Changing a Nanobody Against an AP2-like Integrase N-terminal Domain

The target is an AP2-like integrase N-terminal domain-containing protein from Lactobacillaceae, and the sequence used may be just one domain of it. The binder is a nanobody of 125 residues. All structures and binding effects described here are computed rather than measured.

Target sequence: MLFFGNHGDYEVTCKFLDKKGQRIAKKRICHNVSKKEARDGMMNYITNQFSESIDIAHPIKVVAKPTTSR

Starting nanobody: QVQLQESGGGLVQAGGSLRLSCAASGRTSSTLAMGWFRQAPGKEREFVATIFLSLGPTYYTDSVKGRFTISRDNAKNTVYLQMNSLKPDDTAVYYCAARTTFTGALADAESYEYWGQGTQVTVSS

This is the structural model for those sequences.
Amino acid sequence: MLFFGNHGDYEVTCKFLDKKGQRIAKKRICHNVSKKEARDGMMNYITNQFSESIDIAHPIKVVAKPTTSR
Amino acid sequence: QVQLQESGGGLVQAGGSLRLSCAASGRTSSTLAMGWFRQAPGKEREFVATIFLSLGPTYYTDSVKGRFTISRDNAKNTVYLQMNSLKPDDTAVYYCAARTTFTGALADAESYEYWGQGTQVTVSS
């Protein structure tokens, strides 16, 4: 029997600093995924799109919240 | 839990090369990234490199860029650090580390939950 909340829709927000000192915030809606899949997908996107421009000494914040948005 | 086992350390002359390995075992499926830190005598542990295991992006501290390469073999749950053009300043205990979260700085040791016991690298002049 599968558990509640195993797969659903999530709003994922990622905030980080680039090497030029800009604060970057990205938000995505992920459909039919687990919370872990939503966060991992966001991180794959961010590390792929922003690669070497991420300031590795500054905190990255990633938050996934359940959503009913369609 | 994840267990990490480093190998490949040793004594090498300046200008030489070494390859470190870190084998992960246990519940490795939730591991997001693995990396290397090092600690020289009398100094705090410092970030060297990390690799994200899914798509393979890599990040390095500035002092090792162009000389060190981190890579992965996901089938073996193993991460490697190829160290070329070694300098006496690279002498340290090298620790493998793993993280299951991406919150926190990529270079911050406190963002890594699992640690190996370390392997000594000594670079003679």

Both chains are numbered sequentially, without an antibody numbering scheme. The site on the target runs from a helical stretch bearing Met43, Asn44 and Thr47, through a loop containing Ser51 and Ile56 to Ile60, to Val62 in a strand. The nanobody's CDR2 loop lies mainly against the helix, and its CDR3 follows the target loop. Each mutant is made from, and compared with, the best design so far, called the template.

1. Y59W+A105M is predicted to disfavor complex formation strongly. In the template, Tyr59 of CDR2 rests on the target's Thr47, Ser51 and Ile56, while Ala105 of CDR3 lies against its Ala57 and His58. The mutant cannot be placed on the target with confidence, so its new contacts are unknown. Both changes add bulk where the chains already meet, and either could cause crowding.

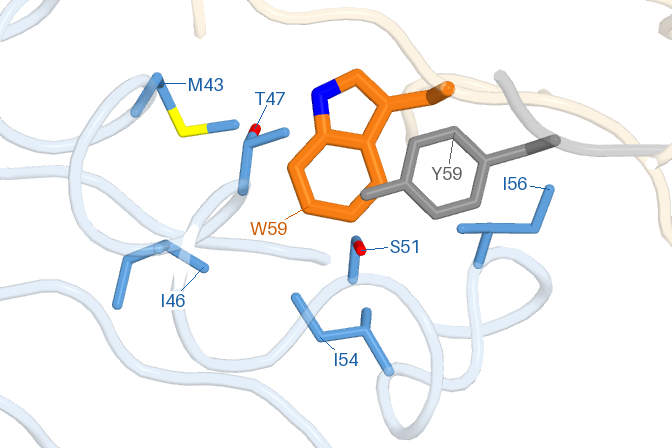
Y59W near the target's Thr47, Ser51 and Ile56, with the old side chain in gray, the new one in orange and target residues in blue. Throughout, dashed lines are the polar contacts of just the one model drawn; only those that persist from model to model count as bonds in the text.

2. Predicted binding by the T103L+A105V mutant falls far below that of the template. Thr103 of CDR3 only grazes target residues Ile60, Lys61 and Val62, and the mutant has no reliable docked structure. Valine branches next to the backbone and may fit poorly where Ala105 meets the target loop, but the leucine could also be responsible.

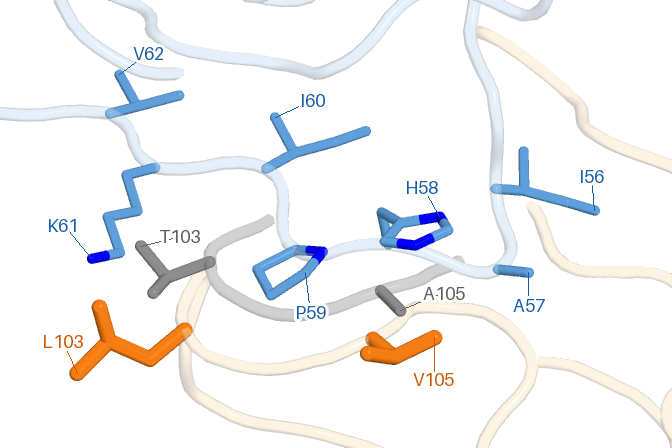
T103L+A105V beside the target segment from Ile56 to Val62.

3. Bearing F102L+A105T, the nanobody is predicted to bind the target less strongly. Phe102 of CDR3 covers the target's Met43 and Val62, a nonpolar surface that the smaller leucine may cover less well. The mutant's position is too uncertain to confirm this. Every enlargement of Ala105 so far has accompanied a loss, although always alongside another change.

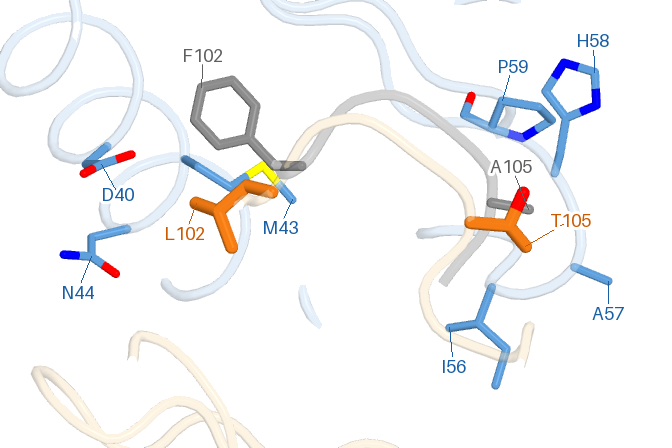
F102L+A105T with target residues including Met43, Ala57 and His58.

4. The S29L mutant is expected to bind about as strongly as the template. Ser29 of CDR1 just brushes the target's Lys36, and leucine makes no lasting contact. A larger hydrophobic side chain seems to offer little when it has no surface to cover, and the template is kept.

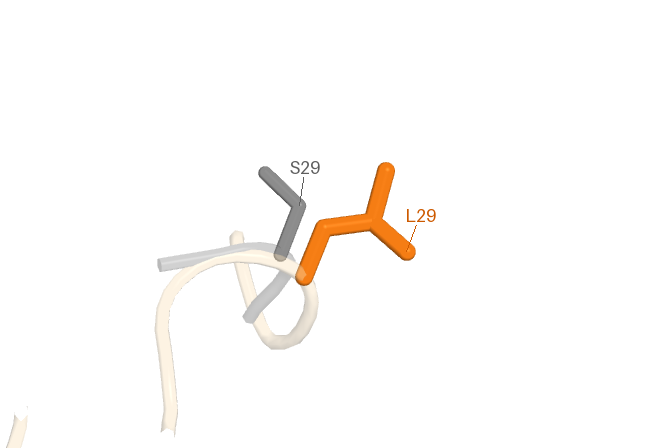
S29L, with no target residue near enough to be drawn.

5. It would seem that Y59G+A107G leaves computed affinity for the target much lower. Tyr59 and Ala107 of the nanobody both touch the target's Ile56, and Ala107 also forms a main-chain hydrogen bond with it. No dependable structure of the complex emerges. Glycine can still make such a bond, so lost packing or a more flexible backbone is the likelier cause, at either position or both.

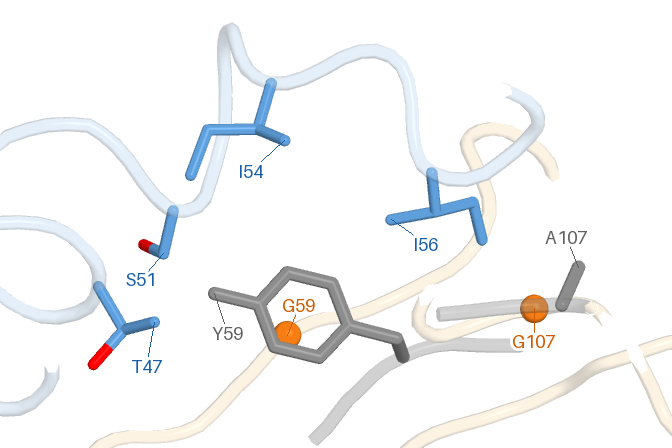
Y59G+A107G with the target's Thr47, Ser51, Ile54 and Ile56.

6. When F52Y is introduced, the modelled complex is weaker. Phe52 of CDR2 sits against the target's Met43 and Thr47, and the tyrosine mutant cannot be positioned reliably. The only difference is a hydroxyl group, which may lack room or a hydrogen-bonding partner on this largely nonpolar patch.

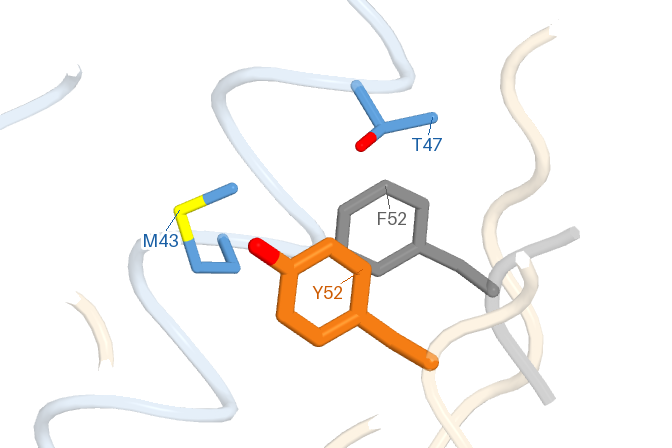
F52Y facing Met43 and Thr47 of the target.

7. Y59L is predicted to leave complex formation essentially unaffected. Leucine keeps the tyrosine's contacts with the target's Thr47 and Ser51 but gives up Ile56. Elsewhere, the nanobody's Ser54 now touches and hydrogen bonds to Asp40, its Lys65 forms a salt bridge with Glu52, and its Phe52 loses contact with Thr47. These gains and losses may cancel. An aromatic ring appears dispensable at position 59, but the template retains tyrosine.

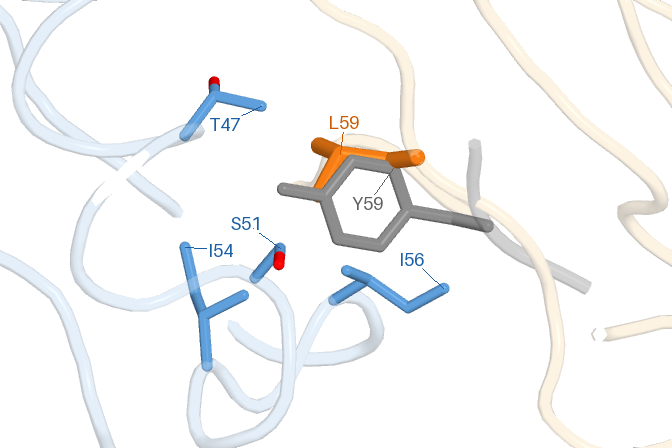
Y59L with target residues Thr47, Ser51, Ile54 and Ile56.

8. Computed binding by the S30A+L55I+P57L mutant trails that of the template by a wide margin. Ser30 of CDR1 has no stable contact, whereas Leu55 and Pro57 of CDR2 lie on the target's Asn44 and Thr47, respectively. Reshaping these neighboring side chains could spoil the fit to the helix. With no trustworthy placement of the mutant, however, the loss cannot be traced to any one change.

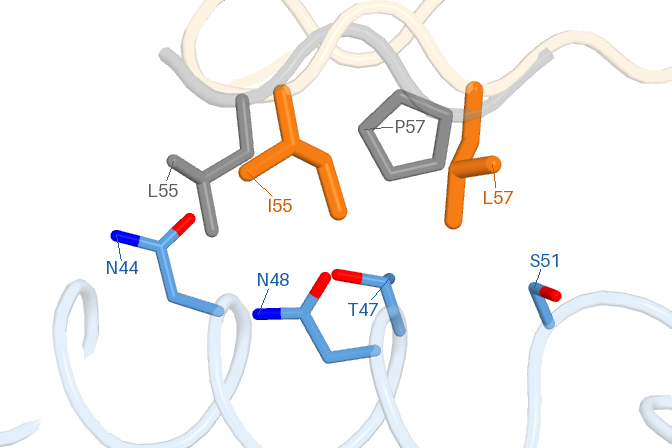
L55I and P57L along the target's Asn44, Thr47, Asn48 and Ser51.

9. With F52E+G104Y, the nanobody is expected to bind far less strongly, and its placement becomes uncertain. Glutamate puts a charge where Phe52 covers the target's Met43 and Thr47. Tyrosine adds a large ring where Gly104 of CDR3 comes close enough to the target's Ile60 for their main chains to hydrogen bond. Either change could be costly.

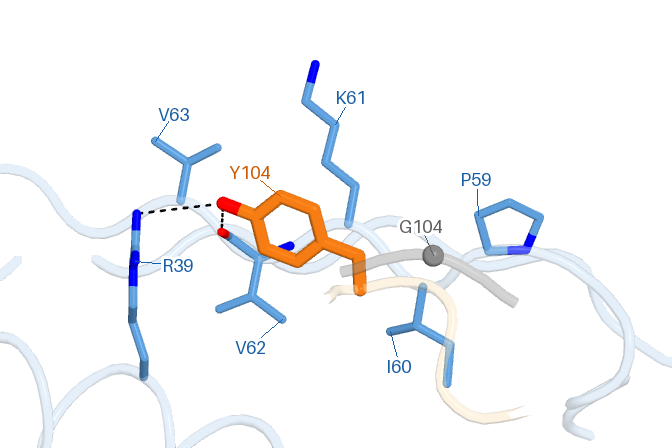
G104Y beside the target segment from Pro59 to Val63.

10. The L55E mutant is predicted to bind about as well as the template. Leu55 packs against the target's Asn44, whereas glutamate accepts a hydrogen bond from Asn48, and the nanobody's Leu32 gains contact with Asp40. On this polar part of the helix, hydrogen bonding can apparently stand in for packing. The template remains unchanged.

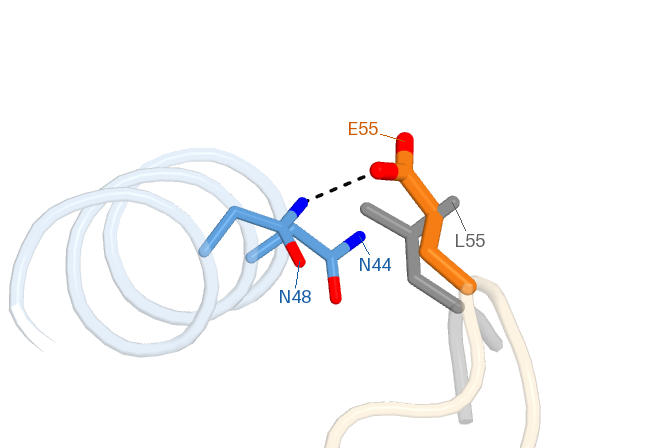
L55E with Asn44 and Asn48 of the target.

11. It would seem that S54V+T103G leaves predicted affinity much higher. Ser54 of CDR2 scarcely reaches the target's Asn44, but valine packs against it. Gly103 only skims the target's Met43 and Ile60, and the nanobody's Pro57 gains contact with Asn48. Valine may improve the fit to the helix while glycine lets CDR3 settle more easily, though their contributions cannot be separated. This mutant becomes the template.

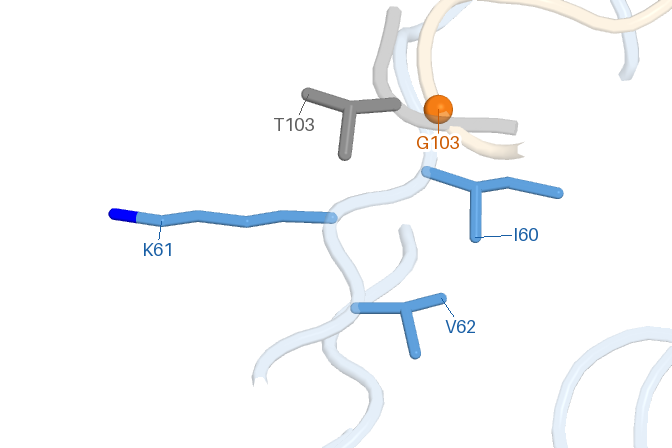
T103G next to the target's Ile60, Lys61 and Val62.

12. When L55N is introduced, the predicted complex is far weaker. In the new template, Leu55 rests on both Asn44 and Asn48 of the target, and asparagine hardly touches either. Polarity alone is an unlikely explanation, since glutamate was tolerated in the earlier template. More probably, asparagine loses the packing and is too short to compensate with a hydrogen bond.

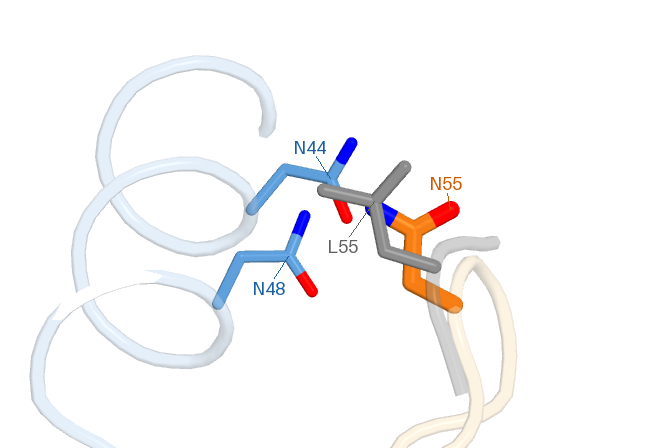
L55N opposite the target's Asn44 and Asn48.

13. G104A is expected to disfavor complex formation severely. Adding just a methyl group to the residue whose main chain bonds to the target's Ile60 leaves no reliably docked structure. There may be no room for a side chain, or the loop may need backbone angles that glycine adopts most easily. Either reading also fits mutant 9, which places tyrosine here.

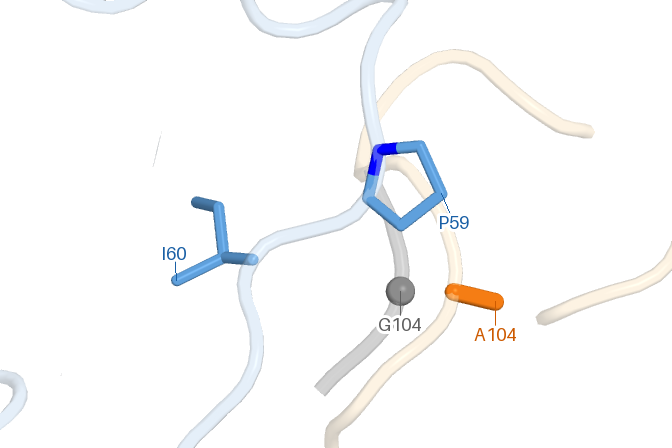
G104A beside Pro59 and Ile60 of the target.

14. Modelled binding by the P57E mutant falls well short of the template's. Pro57 lies against the target's Thr47 and Asn48, and the mutant's own contacts cannot be established. Glutamate both removes the backbone restraint of proline and brings a charge into a packed position, where shedding its water may be costly.

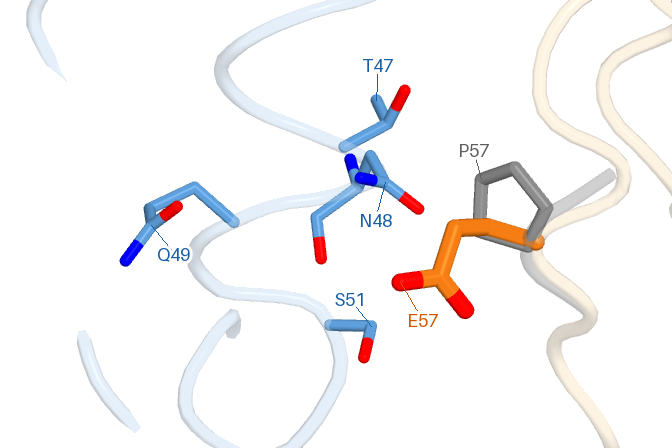
P57E laid onto the earlier design's pose, near the target's Thr47, Asn48, Gln49 and Ser51.

15. Bearing R99L, the nanobody is predicted to bind the target more strongly. Arg99 of CDR3 makes only glancing contact with the target's Met43, and leucine has no persistent contact at all. The contacts therefore do not explain the gain, which might arise from the loss of a positive charge or an effect on loop shape. The change is carried into the template.

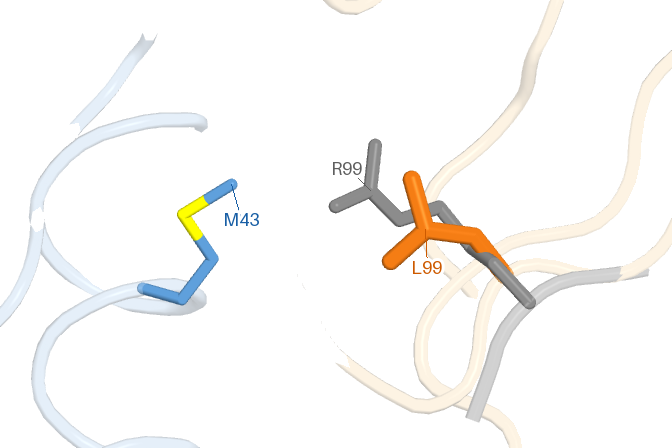
R99L with the target's Met43.

16. The P57I+F102M+S111T mutant is predicted to bind more strongly than the template. Ile57 keeps proline's contacts with the target's Thr47 and Asn48, so proline itself is not required. Phe102 packs only against Met43 in this template, whereas the flexible methionine also reaches Ile60 and Val62 and forms a backbone hydrogen bond with Arg39. Neither serine nor threonine at position 111 of CDR3 stays in contact with the target. Elsewhere, the nanobody's Ser30 gains a backbone hydrogen bond with Lys36, its Leu32 meets Met43, and its Val54 leaves Asn44. Its Tyr59 shifts a hydrogen bond from the main chain of Thr47 to that of Ser51. The wider reach of methionine is a plausible source of the gain, but no change is tested alone. All three are kept.

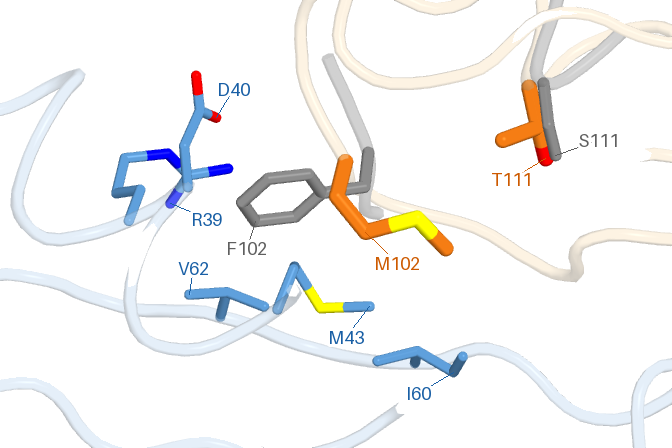
F102M and S111T, with the target's Arg39, Asp40, Met43, Ile60 and Val62.

The best design overall is mutant 16, which carries S54V+P57I+R99L+F102M+T103G+S111T. It is predicted to bind far more strongly than the starting nanobody, and its interface is modelled with confidence.

Final nanobody: QVQLQESGGGLVQAGGSLRLSCAASGRTSSTLAMGWFRQAPGKEREFVATIFLVLGITYYTDSVKGRFTISRDNAKNTVYLQMNSLKPDDTAVYYCAALTTMGGALADAETYEYWGQGTQVTVSS

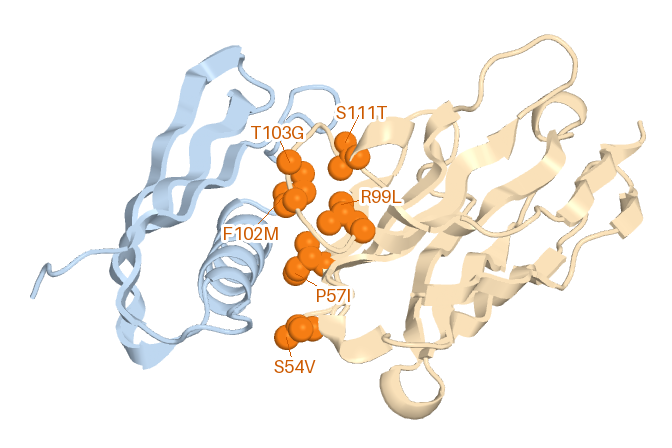
The whole final complex, with the target in pale blue, the nanobody in pale orange and side chains that differ from the start as orange spheres.

Against this target, the predictions favor a CDR3 that lies close along the target loop. The main chains of the nanobody's Gly104, Leu106 and Ala107 hydrogen bond to those of the target's Ile60 and Ile56, while Leu106, Ala107 and framework Phe47 pack around Ile56. Position 104 needs glycine. Alanine is the safest choice at 105 and 107, although those positions were changed only in combination.

On the helical side, the predictions favor mostly nonpolar packing: phenylalanine at nanobody position 52 against Met43 and Thr47, isoleucine or proline at 57 against Thr47 and Asn48, and methionine at 102 spanning Met43, Ile60 and Val62. Position 55 appears to need enough reach to engage Asn44 or Asn48, and 59 accepts tyrosine or leucine. Leucine is preferred to arginine at 99, and Val54 and Gly103 are supported as a pair. The changes to avoid are a side chain at 104, tyrosine at 52, asparagine at 55, glutamate at 57 and, less certainly, added bulk at 105.